Tuning a nanobody against UDP-2,3-diacylglucosamine hydrolase

A phenylalanine sits on a strand of UDP-2,3-diacylglucosamine hydrolase, offering an aromatic ring amid greasy and polar neighbors. This patch is the target for a 123-residue nanobody.

Target sequence: MQRFFIADIHLNDNEPVITTGFLAFIEKLPESCELYILGDLFDYWIGDDEYSSLHQKIAGALSDLSRRGINVFFIHGNRDFLIGQHFAEQCQMQILPELSLIDKKSSPLLVLHGDLLCTDDKSYQKFRRKMHNHWLQRLFLMLPMMIRRKIANKLRGESQQYNSRKSEKIMDVNQQAVSTMMQQFQAHTMIHGHTHKPAIHSFKINNIEVKRMVLGAWHDGINFIFQDSQGRFQLYLLSLNINELITTFDQSILNKA

Starting nanobody: QLQLVETGGGLVKPGGSLRLSCVVSGFPLSRRSMAWVRQAPGKELEWVSSIIVSPEIDYYEDSVKGRFTISTDNAKNTLYLQMSSLKPEDTAVYYCARGPRGARPYTATFDHWGQGTQVTVSS

Backbone model:
């Protein structure tokens, strides 16, 4: 089984080059592979009932992957945690738990968005707990669309102001939280996004070598993690240049059995 | 014609084991999430376990963790619940249900249900 992991695409109407790159990426996917979207597919989400030509274009493109035998999986991010069942049905995608353990019986792989690991950012964790309250989400979704937009715009402004005051250390993952979570799930491999610091980190937990692989944001270029049929992982960091994407797939991914 | 048919219920002593089966027709299991839900006498429906068949992710209600195992046989289009270390409080009608594409196993979100099979745990 070949697998592709992406996160932090942050699709929005103001950056069509990202949309073009995303559509080119999913068109190049091999038949019968799996695609994992580890959150923040969209820059914001205020309900499945919001009309947007961007949302419809993306849903159509993701739904077409099903005809190619490609299974699409989605984990909520901090920007699009309100994506629900209606949009998931439109995309023909399955929403996974925020902490998902894949291949549990063979080589356990833990996948998540990554914001839960940023435990040094205590203000964000308080905000996150509030926003993931199901009753508050239901109340918000009952509001008229114009009110939801006003609230979302205010919260994005406050978040931008708050984040500009924090150090990069506070906004990165906490290493103890990483180690604790990997031990809890008995996982020696983790993939997440959120921090926008793409890298492969190797270290030891109780003398066992583990890997934490981090996805980057798509405003910096097309990036993804590829797992081949033998279970080996590779991090690809490409530009938003469609020709580079095509060349990489044709020479490195599609030419390999 | 969508059909979910549960079998394997019965009477068992505390500490015993049962395996429930749910034969599914009308859709392939491999493209959906599936669940077991139970209703004890005089109580509301209680979610027991769910499985996303691909990429094979299972979840359990806290009281059954370590005792119950959900699984599938995609070739037979059949869902299973292996129950062990059964307790009197596990006595209920057990339903097989088709789950949503959302991650939350709310009973209100299940769109197709089986007829149920009775499990009775008593001395």
């Amino acid at each position: 089984m070949q697998r592709f992991f992406i996160a932090d695409i942050h699709l929005n109407d103001n950056e069509p080059v990202i949309t073009t790159g995303f559509l080119a990426f999913i068109e190049k996917l091999p038949e019968s592979c799996e695609l994992y979207i580890l959150g923040d597919l969209f820059d914001y989400w205020i309900g499945d009932d919001e009309y947007s030509s961007l949302h419809q274009k993306i849903a159509g493109a993701l739904s077409d992957l099903s005809r190619r035998g490609i299974n699409v999986f989605f984990i909520h991010g901090n920007r699009d945690f309100l994506i629900g069942q209606h949009f998931a049905e439109q995309c023909q995608m399955q929403i996974l738990p925020e902490l998902s353990l894949i291949d549990k019986k063979s080589s356990p792989l833990l996948v998540l968005h990554g914001d839960l690991l940023c435990t040094d950012d205590k203000s964000y964790q308080k905000f996150r707990r509030k926003m993931h309250n199901h009753w508050l989400q239901r109340l918000f979704l009952m509001l008229p669309m114009m009110i939801r937009r006003k609230i979302a715009n205010k919260l994005r402004g406050e978040s931008q102001q708050y984040n500009s005051r924090k150090s990069e250390k506070i906004m990165d993952v906490n290493q103890q939280a990483v180690s604790t979570m990997m031990q809890q799930f008995q996982a020696h491999t983790m993939i997440h996004g959120h921090t926008h610091k793409p890298a492969i980190h190797s270290f030891k937990i109780n003398n066992i070598e583990v890997k934490r692989m981090v996805l980057g944001a798509w405003h910096d270029g097309i990036n993804f993690i590829f797992q081949d049929s033998q279970g080996r992982f590779q991090l690809y960091l490409l530009s938003l240049n469609i020709n580079e994407l095509i060349t990489t797939f044709d020479q490195s991914i599609l030419n390999k059995a | 014609q969508l059909q979910l048919v549960e079998t394997g219920g019965g009477l068992v002593k505390p500490g015993g084991s049962l395996r429930l089966s749910c034969v599914v027709s009308g859709f392939p299991l491999s493209r959906r999430s599936m669940a077991w839900v139970r209703q004890a006498p005089g109580k509301e429906l209680e979610w027991v376990s769910s499985i996303i068949v691909s990429p094979e992710i299972d979840y359990y209600e806290d009281s059954v963790k370590g005792r119950f195992t959900i699984s599938t046989d995609n070739a037979k289009n059949t869902l299973y619940l292996q129950m062990s270390s059964l307790k009197p409080e596990d006595t209920a009608v057990y339903y097989c249900a088709r789950g949503p594409r959302g991650a939350r196993p709310y009973t209100a979100t299940f769109d197709h249900w089986g007829q149920g099979t009775q499990v009775t745990v008593s001395s």

Every structure here is predicted, and every binding outcome is inferred from those models rather than measured. Numbering runs sequentially along each chain, not by an antibody scheme. All substitutions are in the nanobody's binding loops, CDR1 to CDR3, and target residues are marked as such. The parent is the best design so far.

Q: Pro55 in CDR2 rests on target Phe73, Leu96 and Ile102, while Arg101 in CDR3 forms a salt bridge with target Glu89. Do Pro55→Asp and Arg101→Tyr gain or lose predicted affinity?

A: They lose a great deal, and the parent stays. The variant cannot be placed reliably, but putting charge on a greasy patch while removing a salt bridge is plausibly costly.

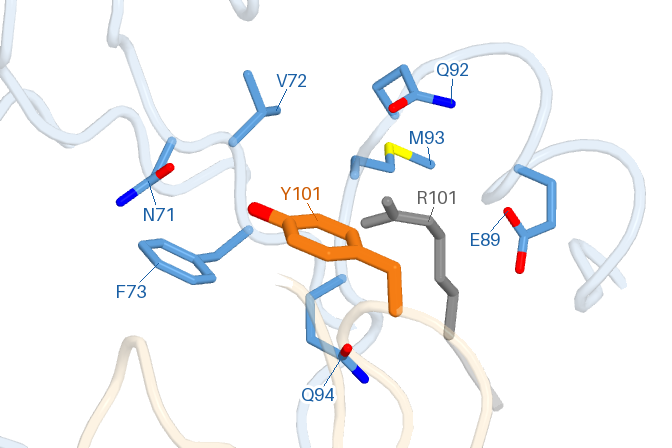
Arg101→Tyr laid onto the parent's pose near target Glu89 and Gln92, with the old side chain gray, the new one orange and target residues blue. These views use one predicted model apiece and draw its polar contacts as dashes; the text counts only contacts that most of the models share.

Q: Ser33 in CDR1 grazes target Gln94, and Ser54 in CDR2 hydrogen-bonds to target Glu34. Do Ser33→Leu and Ser54→Gly strengthen the modelled hold?

A: Yes, predicted binding strengthens, and this becomes the parent. Neither new residue makes much contact, but CDR3 gains hydrogen bonds to target Gln94 and Ile83 while losing its salt bridge. The benefit may be indirect.

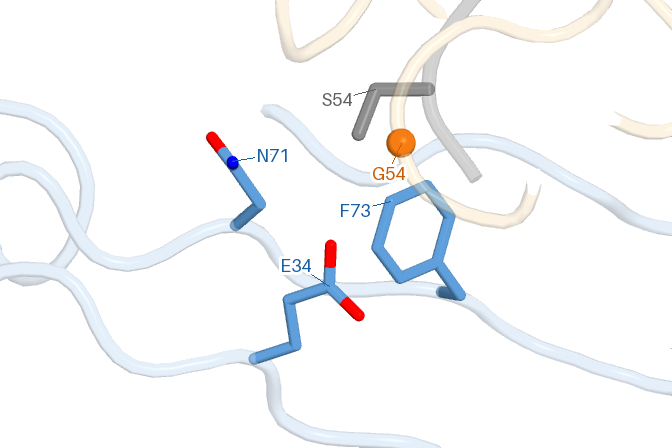
Ser54→Gly beside target Glu34, Asn71 and Phe73.

Q: Arg31 in CDR1 hydrogen-bonds to target Ser66, and Pro100 in CDR3 leans on target Gln85. Do Arg31→Ser and Pro100→Ser strengthen, weaken or preserve binding?

A: They strengthen it greatly, by this prediction, and both carry forward. Ser31 nestles against target Asn71 and Phe73, and Ser100 hydrogen-bonds to target Gln85. Small polar side chains may suit both spots.

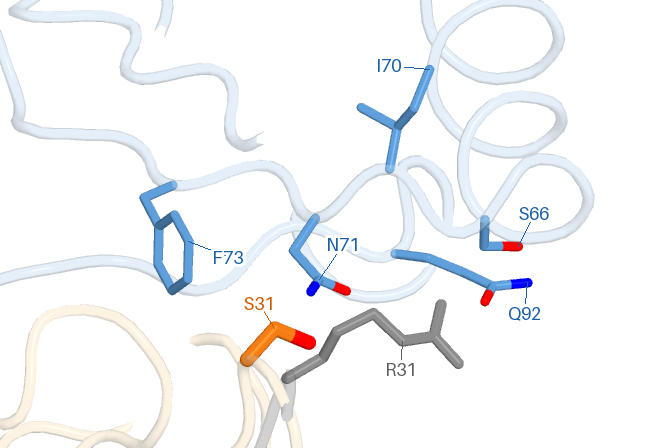
Arg31→Ser near target Ser66, Asn71 and Phe73.

Q: Glu56 in CDR2 brushes target Asp103, while Ala108 and Thr109 in CDR3 make no lasting contact. Would a variant with Glu56→Gly, Ala108→Leu and Thr109→Ser outcompete the parent?

A: Plausibly not; they are predicted to be evenly matched, so the parent stays. Asp58 gains a salt bridge to target Lys105, but none of the new residues engages the target, which may explain the tie.

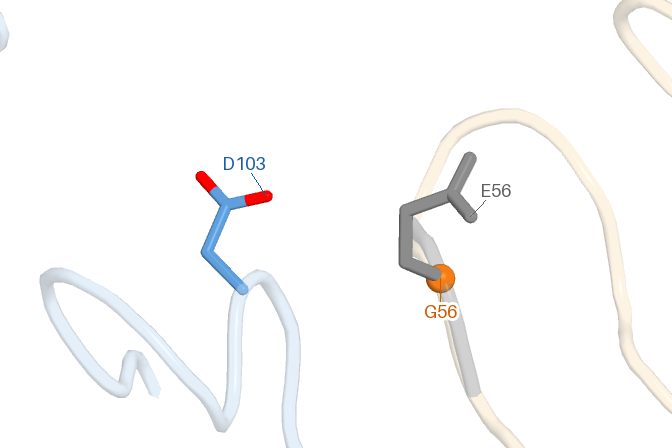
Glu56→Gly beside target Asp103.

Q: Ser30 in CDR1 and Tyr59 in CDR2 lightly touch target Asn71 and Pro97, respectively. Is affinity gained or lost with Ser30→Tyr and Tyr59→Pro?

A: Predicted affinity falls sharply, and the variant is dropped. No dependable pose emerges. Proline might distort the nanobody's backbone, or tyrosine might crowd the interface.

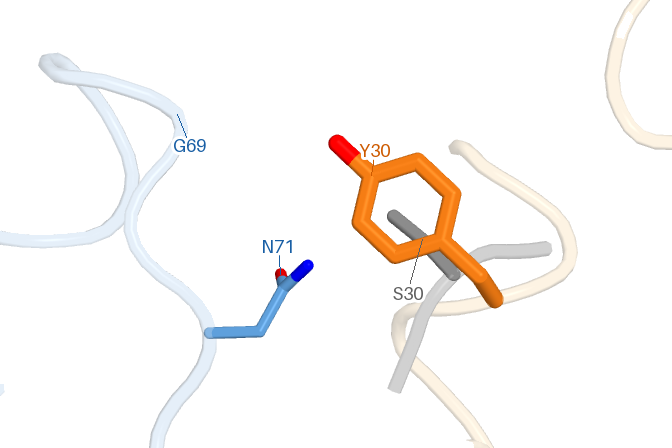
Ser30→Tyr laid onto the parent's pose near target Gly69 and Asn71.

Q: In CDR3, Gly102 skims target Gln85, Ala88 and Ile95, while Ala108 and Thr109 remain unengaged. Do Gly102→Ala, Ala108→Gly and Thr109→Asp tighten the hold?

A: Yes, modelled binding strengthens, giving a new parent. The pose shifts, and Ala102 meets target Glu89 and makes a backbone hydrogen bond to target Gln85. Alanine may steady the loop against this helix, though the other substitutions could help without touching it.

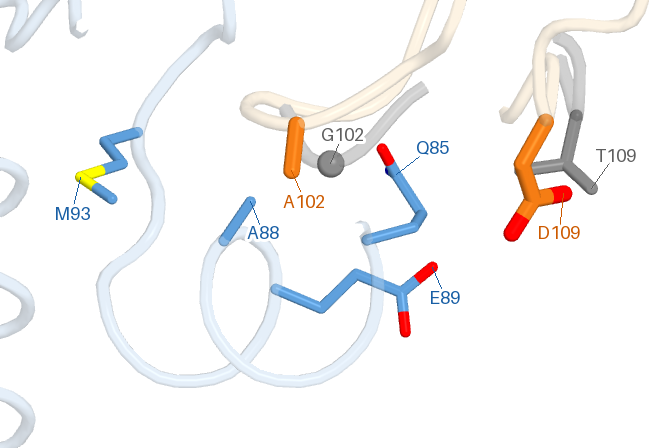
Gly102→Ala and Thr109→Asp, with the old binder laid onto the new pose, and target Gln85, Ala88 and Glu89.

Q: Leu33 grazes target Gln94, and Pro55 sits against target Tyr36, Phe73 and Ile102. What is the best estimate for Leu33→Ile with Pro55→Glu?

A: Predicted binding weakens greatly, so neither is kept. The model finds no trustworthy pose. A carboxylate probably pays heavily to shed water on this hydrophobic patch.

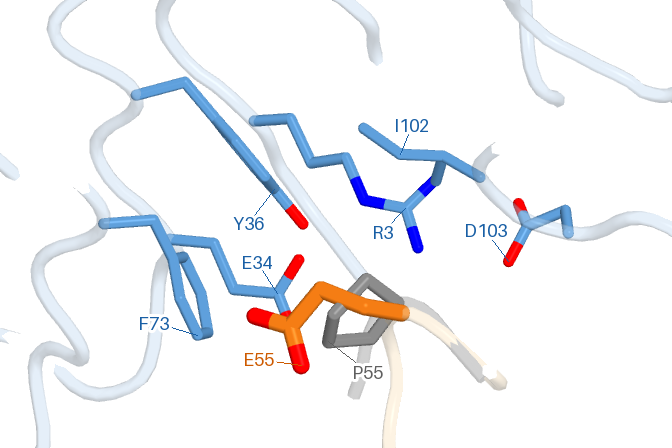
Pro55→Glu laid onto the parent's pose near target Tyr36, Phe73 and Ile102.

Q: In CDR2, Ile52 contacts target Phe73 and Gln94, and the Gly54 backbone hydrogen-bonds to target Arg3. Would Ile52→Leu with Gly54→Pro outcompete the parent?

A: No, it is predicted to lose by a wide margin. In a shifted pose, Leu52 keeps only target Gln94, and Pro54 meets target Glu34 and Phe73 without the hydrogen bond. Proline may forbid a turn that glycine allows.

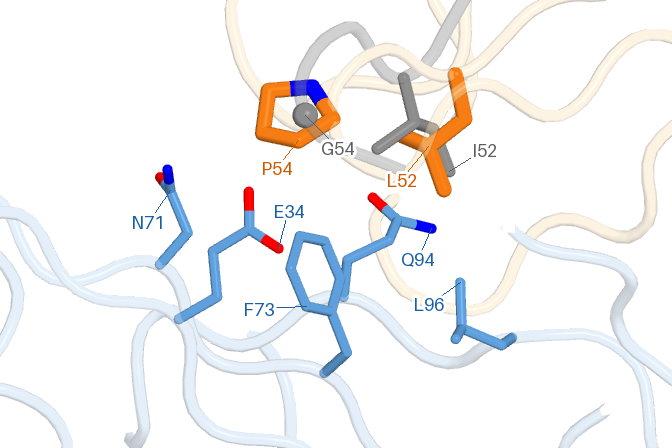
Ile52→Leu and Gly54→Pro near target Glu34, Phe73 and Gln94.

Q: Pro55 occupies its hydrophobic patch, and Arg104 in CDR3 lies against target Gln85. Do Pro55→Trp and Arg104→Leu raise or lower affinity?

A: Computed affinity drops steeply, and the parent stays. The nanobody docks differently, with Leu104 on target Pro97 and Trp55 hardly engaged. Tryptophan may be too large for proline's place.

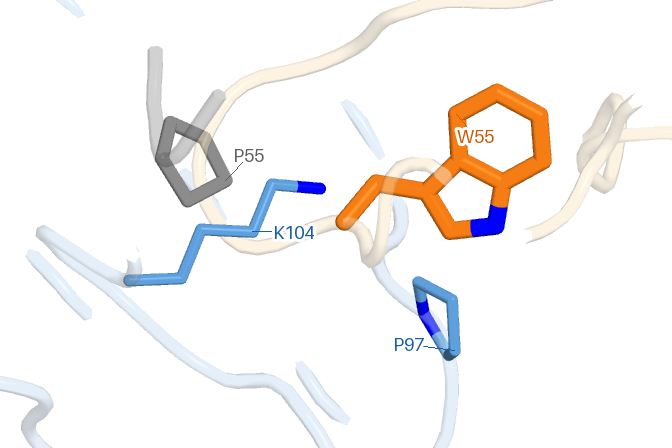
Pro55→Trp near target Pro97 and Lys104, with the old binder laid onto the new pose.

Q: Ser31 brushes target Asn71, Arg101 contacts target Ser66, Asn71 and Gln92, and Ala102 bonds to target Gln85. Do Ser31→Arg, Arg101→Pro and Ala102→Gly strengthen the grip?

A: No, predicted binding gets far weaker. Arg31 bonds to the backbone of target Ser66, and Pro101 rests on target Glu89 and Gln92, but positions 101 and 102 lose their hydrogen bonds. That may loosen CDR3, and the variant is dropped.

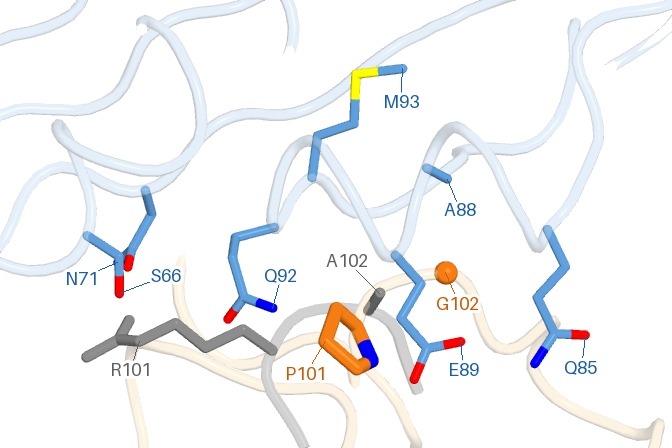
Arg101→Pro and Ala102→Gly near target Gln85, Glu89 and Gln92.

Q: Gly54 bonds to target Arg3, and Glu56 lies near the similarly negative target Asp103. Do Gly54→Ala and Glu56→Asp strengthen, weaken or preserve binding?

A: They weaken it greatly in the model, and the parent stays. The pose shifts, neither new residue makes firm contact, and Pro55 loses its backbone bond to target Asp103. Even a methyl group at position 54 may disturb this loop.

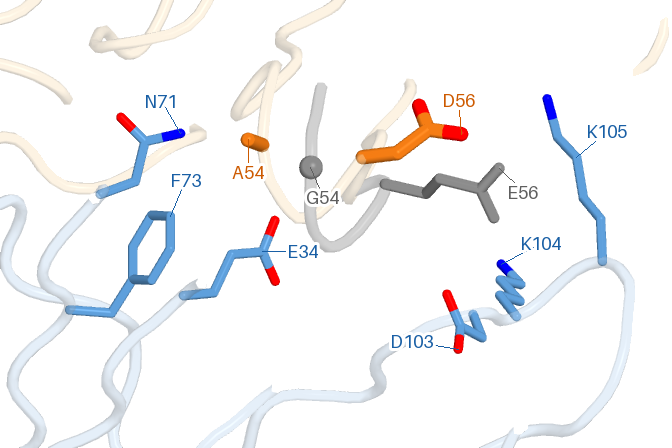
Gly54→Ala and Glu56→Asp near target Glu34, Phe73 and Asp103.

Q: Ser30 only grazes target Asn71, and Glu56 still neighbors target Asp103. Would Ser30→Asn with Glu56→Lys outcompete the parent?

A: Yes, the prediction suggests it would, and it becomes the parent. Asn30 hydrogen-bonds to target Asn71 through both side chain and backbone. Lys56 makes only glancing contact, so any help from it may come from relieving charge repulsion.

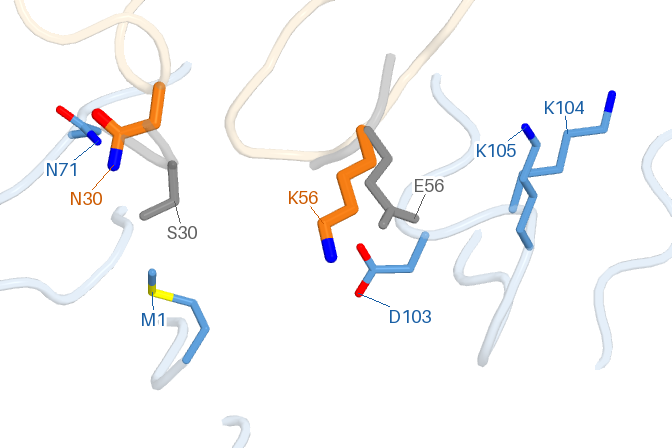
Glu56→Lys and Ser30→Asn with target Asn71, Asp103 and Lys104.

Q: Arg32 in CDR1 skims target Glu89 and Gln94, and Gly54 skims target Arg3, Glu34, Tyr36 and Phe73. Do Arg32→Tyr and Gly54→Arg gain or lose affinity?

A: They lose much predicted affinity and are discarded. There is no reliable pose to inspect, though arginine may not fit where glycine sits.

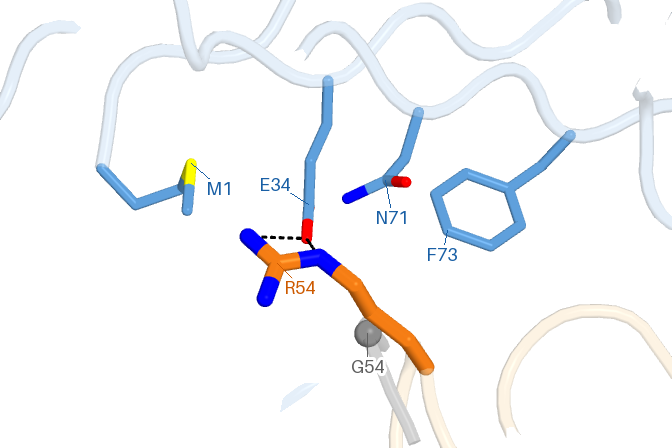
Gly54→Arg near target Glu34, Asn71 and Phe73.

Q: Pro55 holds its patch and bonds to the backbone of target Asp103, while Ser100 and Ala102 bond to target Gln85. Do Pro55→Val, Ser100→Arg and Ala102→Gly improve the hold?

A: No, modelled binding is far weaker, and the parent stays. Val55 keeps the hydrophobic contacts and Arg100 leans on target Gln85, but all three positions lose their hydrogen bonds, a likely source of the decline.

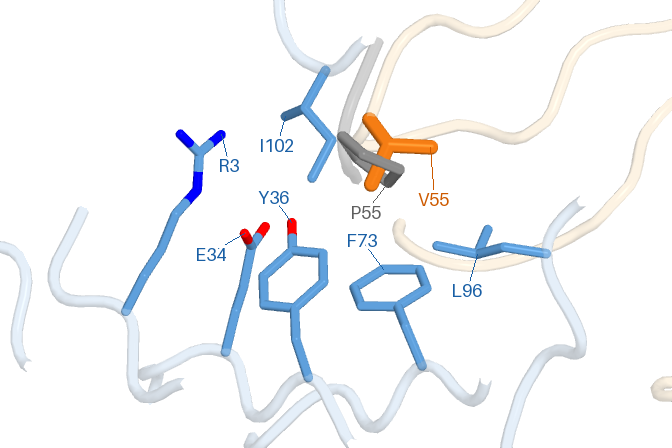
Pro55→Val against target Tyr36, Phe73 and Ile102.

Q: Asn30 bonds to target Asn71, and Pro55 rests on target Tyr36, Phe73 and Ile102. What is the best estimate for Asn30→Ser with Pro55→Ile?

A: Computed binding weakens greatly, so neither is kept. Ile55 retains proline's contacts and adds target Leu96, while Ser30 loses the hydrogen bonds. That loss may matter, as may proline's rigidity, which contacts alone do not reveal.

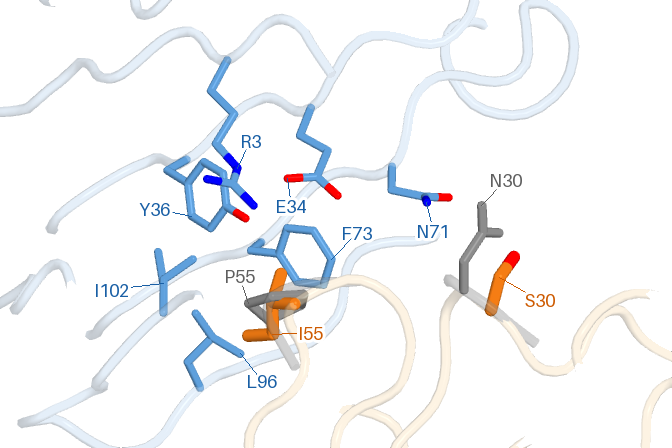
Pro55→Ile and Asn30→Ser with target Tyr36, Asn71, Phe73 and Leu96.

Q: Ile57 in CDR2 touches target Ser100. Arg101 lies along target Ala88, Gln92 and Met93 and pairs with target Glu89. Would Ile57→Val with Arg101→Lys outcompete the parent?

A: No, it is expected to lose heavily. Val57 meets target Ile102, and Lys101 keeps the packing but loses the salt bridge and the bonds to target Gln85 and Gln92. Lysine's single amine probably cannot replace arginine's broad guanidinium group.

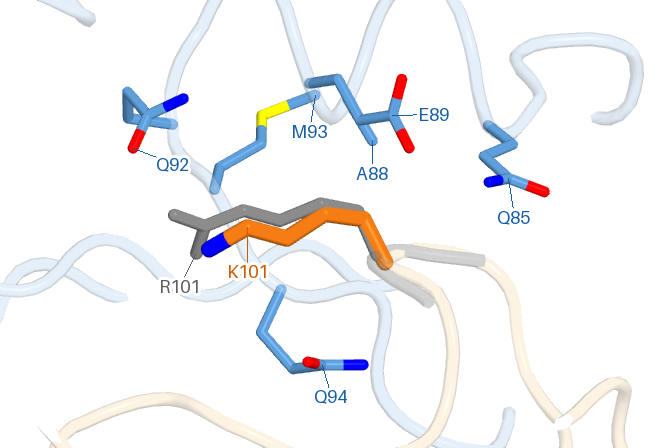
Arg101→Lys near target Gln85, Glu89 and Gln92.

The best design carries Ser30→Asn, Arg31→Ser, Ser33→Leu, Ser54→Gly, Glu56→Lys, Pro100→Ser, Gly102→Ala, Ala108→Gly and Thr109→Asp. It is predicted to bind far better than the start, with a confidently modelled interface.

Final nanobody: QLQLVETGGGLVKPGGSLRLSCVVSGFPLNSRLMAWVRQAPGKELEWVSSIIVGPKIDYYEDSVKGRFTISTDNAKNTLYLQMSSLKPEDTAVYYCARGSRAARPYTGDFDHWGQGTQVTVSS

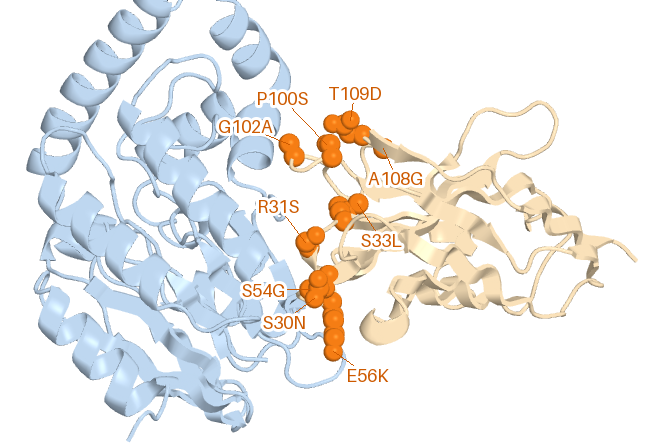
The final complex, with the target pale blue, the binder pale orange and side chains that differ from the start as orange spheres.

What does this target want? Substitutions always come in groups here, so single-position preferences are inferences. In CDR2, the predictions favor compact hydrophobic residues, Ile52 and Pro55, around target Phe73, with a flexible Gly54 between them. They also favor Lys56 over an acid near target Asp103, while Asp58 pairs with target Lys105.

In CDR3, they favor Arg101 reaching target Glu89 and the neighboring loop backbone, flanked by small Ser100 and Ala102 bonding to target Gln85. In CDR1, they favor a hydrogen-bonding Asn30 for target Asn71 and a small Ser31, with the Leu33 backbone meeting target Gln94. They argue against adding bulk at position 54 or replacing Pro55 or Arg101, even with similar chemistry.